# Talking Through a Nanobody's Changes Against the Plasmid Stabilization Protein

The target is the plasmid stabilization protein from Hyphomicrobiales, and the binder is a nanobody, with each chain numbered sequentially from its first residue.

Target sequence: MRVELAAKAESDLRDIALFIAADNPARAMSFYEELETACLELARFPERFQVIHSSDGAEIRRRVYGKYVILYRFFKIRIVVLRVVRGSINLDALFDGSDSEI

Starting nanobody, the first baseline: QVQLVESGGGLVQAGGSLRLSCAASGATISNQGMTWFRQAPGKEREFVAAVYRLFGTTTYLPSVKGRFTISRDNAKNTVYLQMSSLKPEDTAVYYCGGFEKPGSPRKTGDFYWGQGTQVTVSS

Predicted complex (target, then binder):
């Protein structure tokens, strides 16, 4: 089971780390590693988290981690982390477009 | 005991280059998150660059992105910060830092850093 970060998810993680690092570089490092671990843990039971969107045979699932949510797709033996965003973000707005990538 | 020793600082003209080194002992950095930060007189500590453990992603302070490159040499147990196109505002003491053990949530108190190396950029 392979876990990959989409380009937007990688950007999300960088932005989170930069935000925290402004005040606390050590915590930015530790929290980034927590998020990385939470992404890799999806491989153990990839279907245990809630489906929040389904389109064209692709399910997008949500894992909550603290104040953040990890949005991912699981297909066969592959997990792609699509986004890592604040839990307060409006998820419905993310799915308004016809693009399968968010 | 983990020790981190920074070196490679010095005086350089604006537009010049330096390579900072961070040699680690008492821990193996080959699969560790490592970070550089800096502090100028009268200012708070500022994040500069990091390389992360699991996906190998790098992050940079926006003002240094494209000018600075973080890398590591596992054979030498050393992390580097290659600095180019240096500007007077890059003047600071530069520190490398990291945690002793990978993969665990940690408090700030478990974070190790060295004594720093001075970088001075003259115009």

The structures here are computer models, and whether each change helped or hurt binding is likewise a computed prediction that no experiment has checked.

## Trial 1: R53Y/F55H/R106M

The first trial changed two CDR2 residues, Arg53 and Phe55, and one in CDR3, Arg106. Predicted binding was much weaker, so the starting design remained the baseline. There, Phe55 sat against the target's Val3, Leu5, Glu36, Cys39 and Leu40, while its backbone hydrogen-bonded to Glu36. The two arginines made only slight contact, Arg53 with Glu33, Glu36 and Thr37, and Arg106 with Ser30. The variant gave no reliable model of the complex. Histidine is more polar than phenylalanine and probably suits that largely greasy pocket less well, but the three changes were not separated.

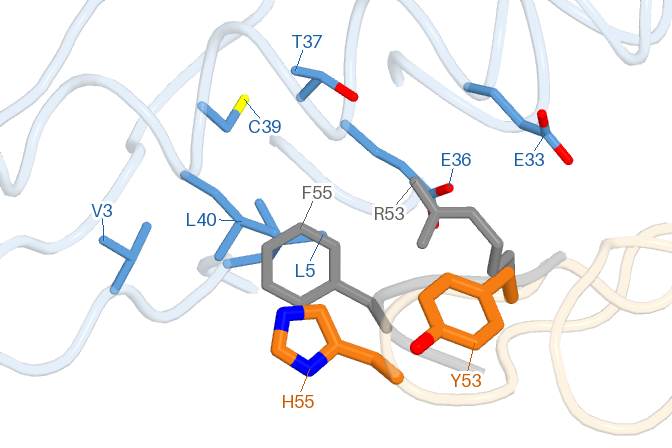
F55H and R53Y laid onto the earlier design's pose, with the old side chains gray, the new ones orange, and target residues including Leu5, Glu36 and Leu40 blue. The close-ups each come from a single predicted structure, whose polar contacts are dashed; the description keeps to bonds found in a majority of the models.

## Trial 2: Y52W/F99Y/K107G

This trial changed Tyr52 in CDR2 and Phe99 and Lys107 in CDR3. Predicted binding was stronger, and all three changes were carried into a new baseline. Tyr52 had rested on the target's Met29 and Tyr32; Trp52 kept both and added Ala17. Residue 99 stayed on Met29 and Ser30 as either Phe or Tyr, and residue 107 had no lasting target contact before or after. Elsewhere, the binder's Phe111 added Met29 to its contact with Ala26, while the Thr58 backbone lost its hydrogen bond to Arg14. The larger aromatic surface of tryptophan may have helped, though the trial cannot credit it alone.

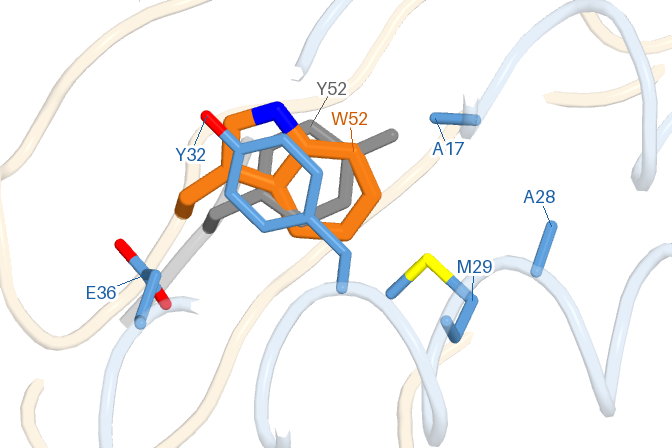
Y52W, shown with target residues including Ala17, Met29 and Tyr32.

## Trial 3: W52Y/F111D

Next, Trp52 went back to tyrosine, and Phe111 in CDR3 became aspartate. Predicted binding was much weaker, and the baseline stood. Tyr52 still met Met29 and Tyr32 but gave up Ala17. Asp111 held none of the contacts Phe111 had made with Ala26 and Met29. Thr35 also lost Met29, and Phe47 lost Leu18 and Ala21. Thr57 and Thr58 regained contacts with the target, but these did not rescue the prediction. A charged aspartate is a poor replacement for an aromatic ring beside alanine and methionine, which may account for part of the loss.

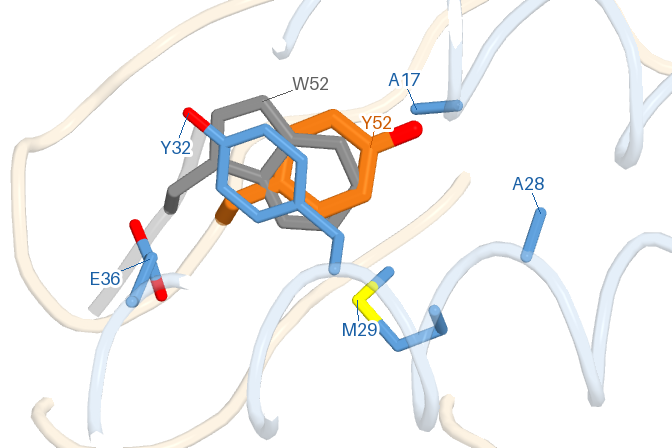
W52Y, shown with target residues including Ala17, Met29 and Tyr32.

## Trial 4: W52E/F55Y

Here both changes fell in CDR2: Trp52 to glutamate and Phe55 to tyrosine. Predicted binding was much weaker, so the baseline was kept. Trp52 had covered Ala17, Met29 and Tyr32, and Phe55 had filled the pocket around Val3, Leu5, Glu36, Cys39 and Leu40. With the variant, the model no longer settled on a dependable arrangement. Glutamate swaps a broad aromatic surface for a negative charge, a likely handicap next to Met29, but the pair does not show how much each change cost.

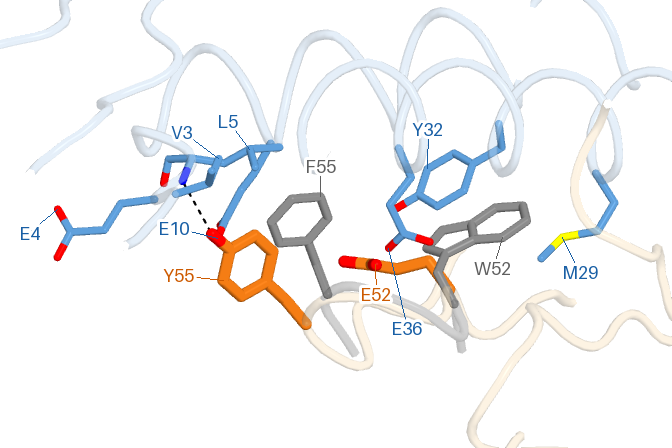
F55Y and W52E, shown with target residues including Leu5, Met29, Tyr32 and Glu36.

## Trial 5: R53F/F55G/Y99N

This trial changed Arg53 and Phe55 in CDR2 and Tyr99 in CDR3. Predicted binding was much weaker, and the baseline did not move. In that baseline Arg53 formed a salt bridge with the target's Glu33, Phe55 occupied its pocket, and Tyr99 lay on Met29 and Ser30. The variant's placement on the target could not be trusted. Phenylalanine cannot form a salt bridge, glycine has no side chain to fill a pocket, and asparagine lacks an aromatic ring, so each change plausibly took something away. Their shares remain unknown.

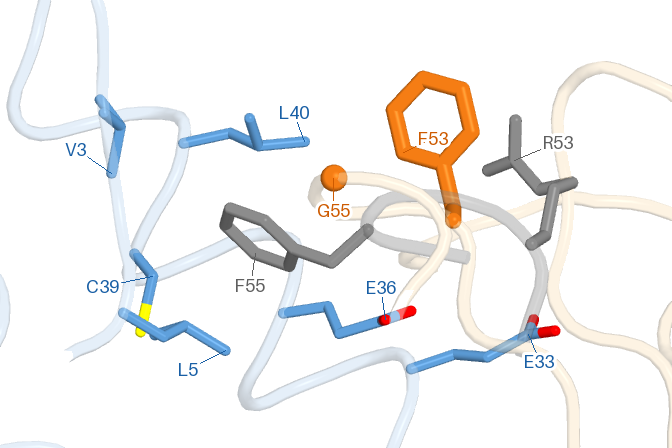
F55G and R53F, shown with target residues including Leu5, Glu33, Glu36 and Leu40.

## Trial 6: Y99W/F111G

Two CDR3 aromatics changed together, Tyr99 to tryptophan and Phe111 to glycine. Predicted binding was weaker, and the baseline was retained. Trp99 kept Met29 and Ser30 and gained both packing and a hydrogen bond with Glu33. Gly111, however, only grazed Ala26 and lost Met29. Trp52 also let go of Ala17, and the Leu54 backbone lost its hydrogen bond to Glu36. The missing bulk at 111 may have outweighed the gains at 99, although the two effects were not tested apart.

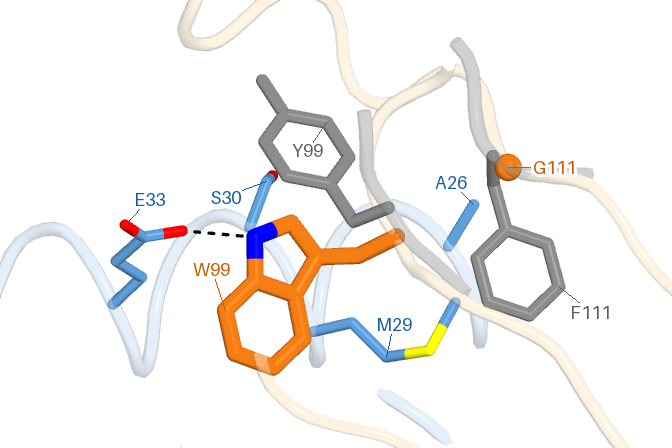
Y99W and F111G, shown with target residues Ala26, Met29, Ser30 and Glu33.

## Trial 7: L54T/F55Y/G56E

Three neighbors in CDR2 changed at once: Leu54, Phe55 and Gly56. Predicted binding was much weaker, leaving the baseline as it was. Leu54 had packed against Glu36, Thr37 and Leu40, with its backbone hydrogen-bonded to Glu36. Phe55 lay in the adjoining pocket, and Gly56 made minor contact with Glu36. No trustworthy complex emerged for the variant. Glutamate at 56 would bring a negative charge near the target's own Glu36, a plausible source of repulsion, but any of the three could have contributed.

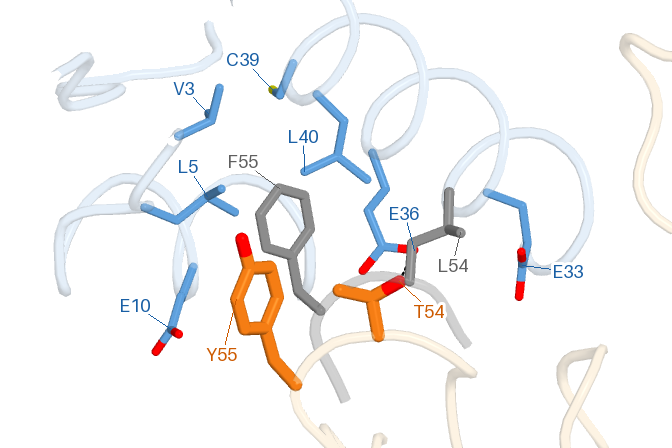
F55Y and L54T, shown with target residues including Leu5, Glu36 and Leu40.

## Trial 8: W52E/L54R

This trial put glutamate at 52 and arginine at 54, both in CDR2. Predicted binding was much weaker, and the baseline held. The changes removed Trp52 from Ala17, Met29 and Tyr32, and Leu54 from Glu36, Thr37 and Leu40. The modelling produced no firm pose to show what replaced those contacts. Arginine's charge is opposite to that of Glu36, yet any such attraction did not save the pair; losing two hydrophobic side chains together is the likelier problem.

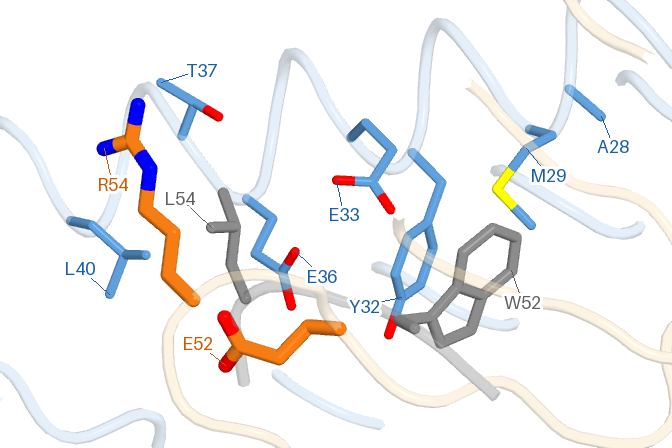
W52E and L54R, shown with target residues including Met29, Tyr32, Glu36 and Leu40.

## Trial 9: G33M/K101L

Gly33 in CDR1 became methionine, and Lys101 in CDR3 became leucine. Predicted binding was essentially unchanged, so the baseline was not replaced. Gly33 had made only glancing contact with the target's Met29, while Met33 packed against it. Lys101 had brushed Glu33, and Leu101 had no lasting contact. Phe37 and Phe47 also reached Met29, and Trp52 gained a hydrogen bond to Tyr32. Against that, the Leu54 backbone lost its hydrogen bond to Glu36, and Thr59 lost Leu18. The gains and losses may roughly have cancelled.

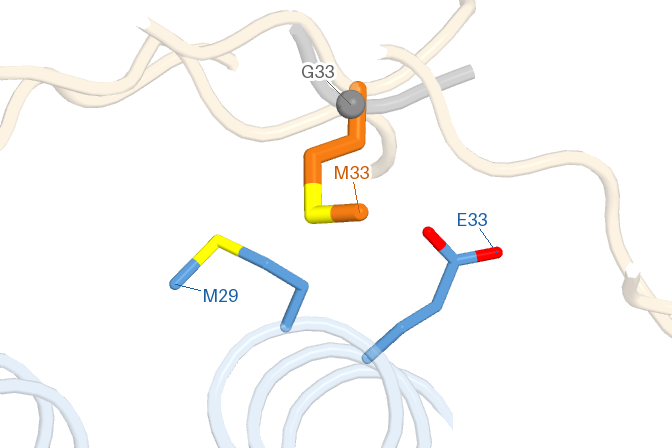
G33M, shown with target residues Met29 and Glu33.

## Trial 10: W52Y/G107N/F111I

Tyrosine returned at 52 in CDR2, accompanied by two CDR3 changes, Gly107 to asparagine and Phe111 to isoleucine. Predicted binding was weaker, and the baseline stayed put. Tyr52 again lacked Ala17. Ile111 kept Ala26 and Met29 and added Pro25, while residue 107 remained free of lasting contact. Phe55 lost Val3, Thr57 exchanged Glu10 for Arg14 and Tyr32, and Pro62 lost Leu18. The smaller aromatic surface at 52 is one plausible cause, since Ile111 kept its hydrophobic contacts.

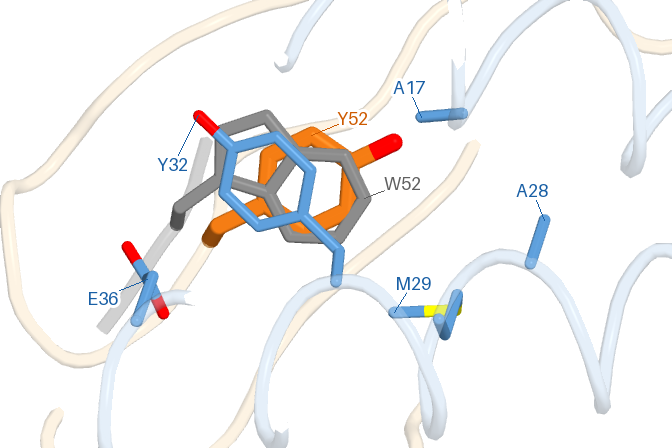
W52Y, shown with target residues including Ala17, Met29 and Tyr32.

## Trial 11: T35S/F55L

This pair took Thr35 in CDR1 to serine and Phe55 in CDR2 to leucine. Predicted binding was weaker, and the baseline was unchanged. Ser35 still packed on Met29. Leu55 kept Leu5, Glu36, Leu40 and the backbone hydrogen bond to Glu36, but lost Val3 and Cys39. Trp52 gained a hydrogen bond to Tyr32, while Phe47, Thr57 and Thr59 each lost a contact. Leucine is greasy but lacks the ring, so it probably filled the pocket less completely.

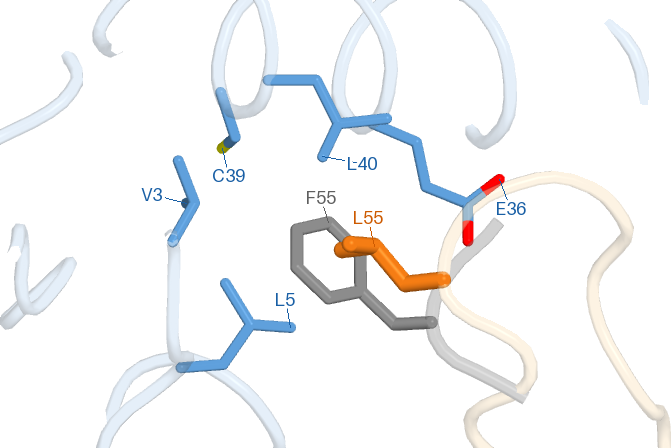
F55L, shown with target residues Val3, Leu5, Glu36, Cys39 and Leu40.

## Trial 12: G33L/L54A/G56L

Leucine went in at Gly33 in CDR1 and Gly56 in CDR2, while Leu54 in CDR2 was cut back to alanine. Predicted binding was much weaker, so the baseline carried on. Leu54 had been the substantial contact, covering Glu36, Thr37 and Leu40; the glycines had only skimmed Met29 and Glu36. The variant had no well-defined pose. Alanine's small side chain offers less hydrophobic surface than leucine, a reasonable partial explanation, though the added bulk at 33 and 56 may also have mattered.

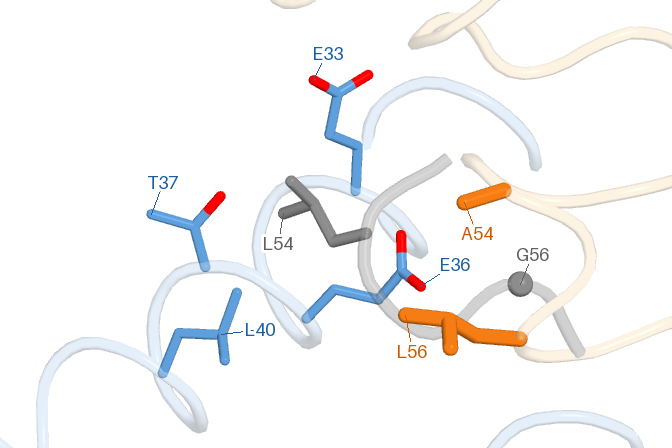
L54A and G56L laid onto the earlier design's pose, with target residues Glu33, Glu36, Thr37 and Leu40.

## Trial 13: G33R/F55L/G56S

Gly33 in CDR1 became arginine, and in CDR2 Phe55 became leucine and Gly56 serine. Predicted binding was much weaker, and the baseline survived. Leucine at 55 had appeared before with a smaller predicted loss, in different company. That makes the large, charged arginine near Met29 a suspect here, but Ser56 changed as well. With no dependable model of the variant, the contacts cannot settle the matter.

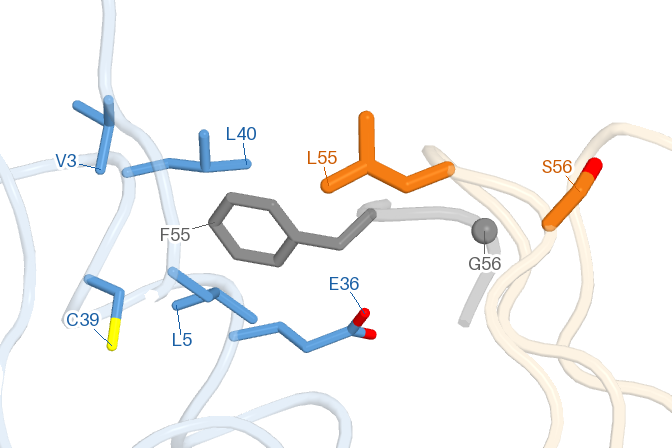
F55L and G56S laid onto the earlier design's pose, with target residues including Leu5, Glu36 and Leu40.

## Trial 14: F55V/T59S/Y99L

Phe55 and Thr59 in CDR2 became valine and serine, and Tyr99 in CDR3 became leucine. Predicted binding was much weaker, and the baseline remained in place. Before the change, Phe55 filled its pocket, Thr59 packed on Arg14 and Leu18, and Tyr99 covered Met29 and Ser30. Afterwards the model could not place the binder with confidence. Valine is much smaller than phenylalanine and probably leaves part of the pocket empty, but the other two changes also touched contact positions.

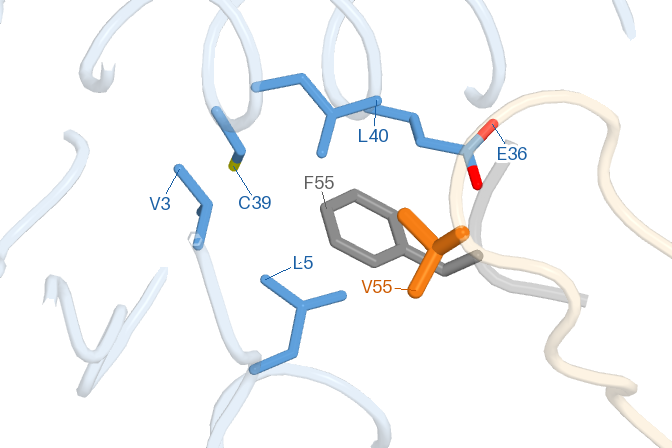
F55V, shown with target residues Val3, Leu5, Glu36, Cys39 and Leu40.

## Trial 15: G33D/T35L/Y99W

Two CDR1 residues changed, Gly33 to aspartate and Thr35 to leucine, along with Tyr99 to tryptophan in CDR3. Predicted binding was much weaker, and the baseline was not displaced. All three positions lie near the target's Met29, which Thr35 and Tyr99 both packed against and Gly33 lightly touched. The variant yielded no convincing complex. A negative charge beside methionine is an unpromising match, though the extra bulk at 35 and 99 could equally have disturbed the fit.

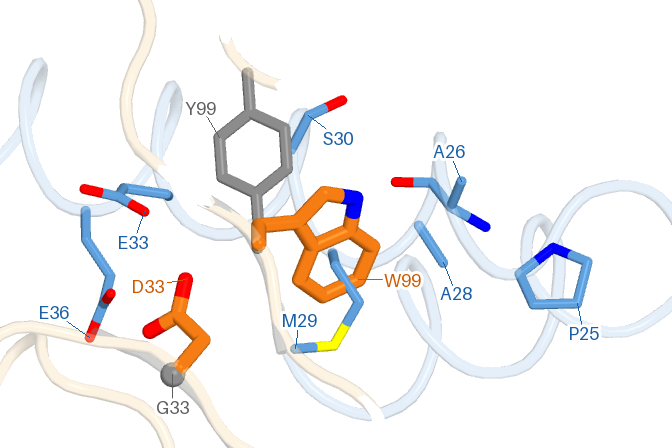
Y99W and G33D laid onto the earlier design's pose, with target residues including Ala26, Met29, Ser30 and Glu33.

## Trial 16: G33A/E100R

Gly33 in CDR1 became alanine, and Glu100 in CDR3 became arginine. Predicted binding was much stronger, and both changes joined the baseline. The contacts do not explain the size of this gain. Ala33 touched Met29 as lightly as Gly33 had, and residue 100 had no lasting target contact as either glutamate or arginine. The credit therefore belongs to the pair, with its cause left open.

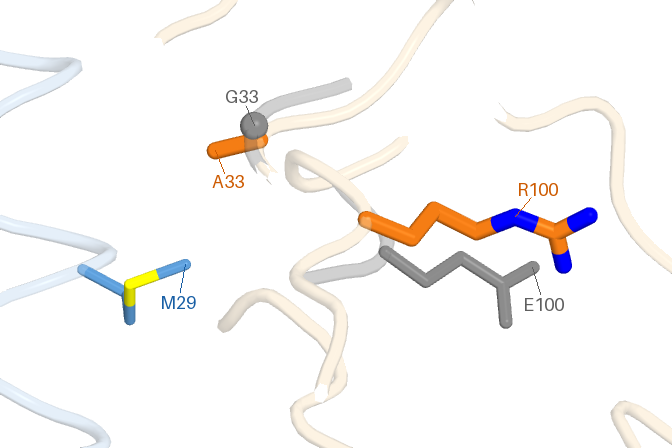
G33A and E100R, shown with target residue Met29.

## Trial 17: F55Y/F111L

Phe55 in CDR2 became tyrosine, and Phe111 in CDR3 became leucine. Predicted binding was about level, so the baseline was kept. Tyr55 held Leu5, Glu36, Leu40 and the backbone hydrogen bond to Glu36. It lost its packing on Val3 and Cys39, but its side chain gained a hydrogen bond to the backbone of Val3. Leu111 still packed on Ala26 and Met29. Tyrosine keeps the aromatic ring and adds a polar group, which may be why this pocket accepted it here.

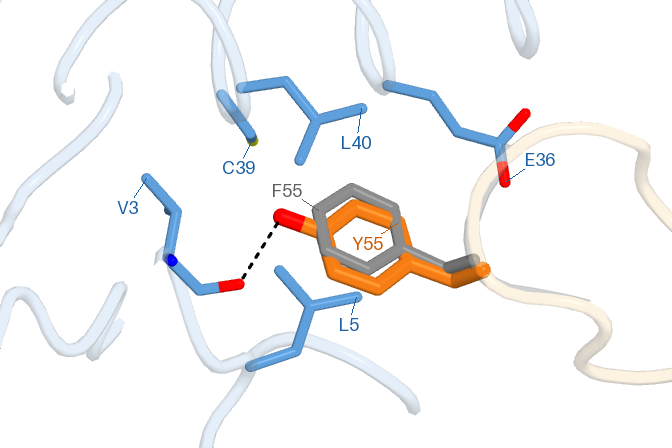
F55Y, shown with target residues Val3, Leu5, Glu36, Cys39 and Leu40.

## Trial 18: T59V/Y99W/F111Y

Thr59 in CDR2 became valine, and in CDR3 Tyr99 became tryptophan and Phe111 tyrosine. Predicted binding was much weaker, and the baseline was left alone. The contacts give little hint of why. Val59 kept Arg14 and Leu18, Tyr111 kept Ala26 and Met29, and Trp99 kept Met29 and Ser30 while adding Glu33. Trp52 and Thr57 even gained hydrogen bonds, to the Met29 backbone and Glu10 respectively. More contacts did not bring a better prediction.

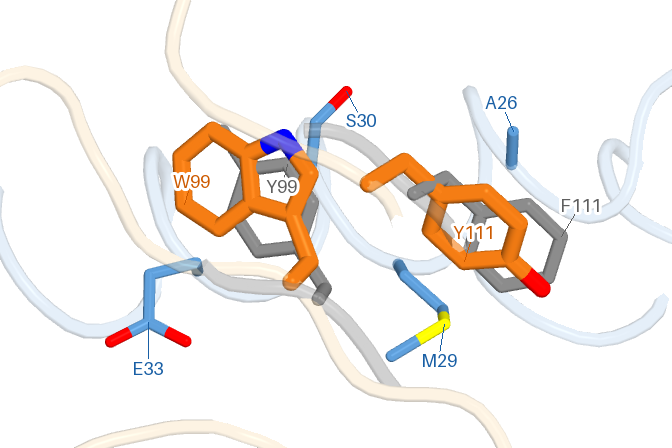
Y99W and F111Y, shown with target residues Ala26, Met29, Ser30 and Glu33.

## The Final Baseline

The best design overall was the one from trial 16, which combines Y52W, F99Y, K107G, G33A and E100R. Its predicted binding is much stronger than the starting design's.

Final nanobody: QVQLVESGGGLVQAGGSLRLSCAASGATISNQAMTWFRQAPGKEREFVAAVWRLFGTTTYLPSVKGRFTISRDNAKNTVYLQMSSLKPEDTAVYYCGGYRKPGSPRGTGDFYWGQGTQVTVSS

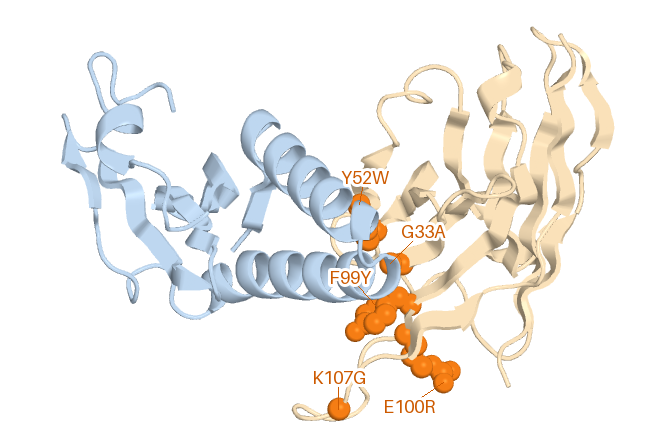
The whole final complex, with the target pale blue, the binder pale orange, and the side chains that differ from the start shown as orange spheres.

## What This Target Wants from a Binder

The predictions favor a greasy, aromatic CDR2 set against the target's helices and the edge of its strands. At 55, a ring suits the pocket of Val3, Leu5, Cys39 and Leu40: phenylalanine served throughout, and tyrosine held level in one pairing. Histidine, glycine, valine and leucine appeared only in weaker combinations. At 52, tryptophan is favored over tyrosine for reaching Ala17, Met29 and Tyr32, and glutamate is best avoided. Leucine at 54 fits beside Thr37 and Leu40; threonine, arginine and alanine all came with large predicted losses. Arg53 is worth keeping for its salt bridge with Glu33.

Around Met29, the predictions favor tyrosine at 99 and a hydrophobic side chain at 111, where phenylalanine is the safe choice and leucine was tolerated. Tryptophan at 99 was in weaker designs each time, despite its added contacts. Aspartate and glycine at 111 look unwise. At 33, alanine belongs to the best design and methionine was neutral, while leucine, arginine and aspartate accompanied large losses.

Most of these lessons come from changes made together, so they are leanings rather than rules. The largest predicted gain, from G33A with E100R, came without any new contact to explain it, a reminder that counting contacts is not enough to foresee a prediction.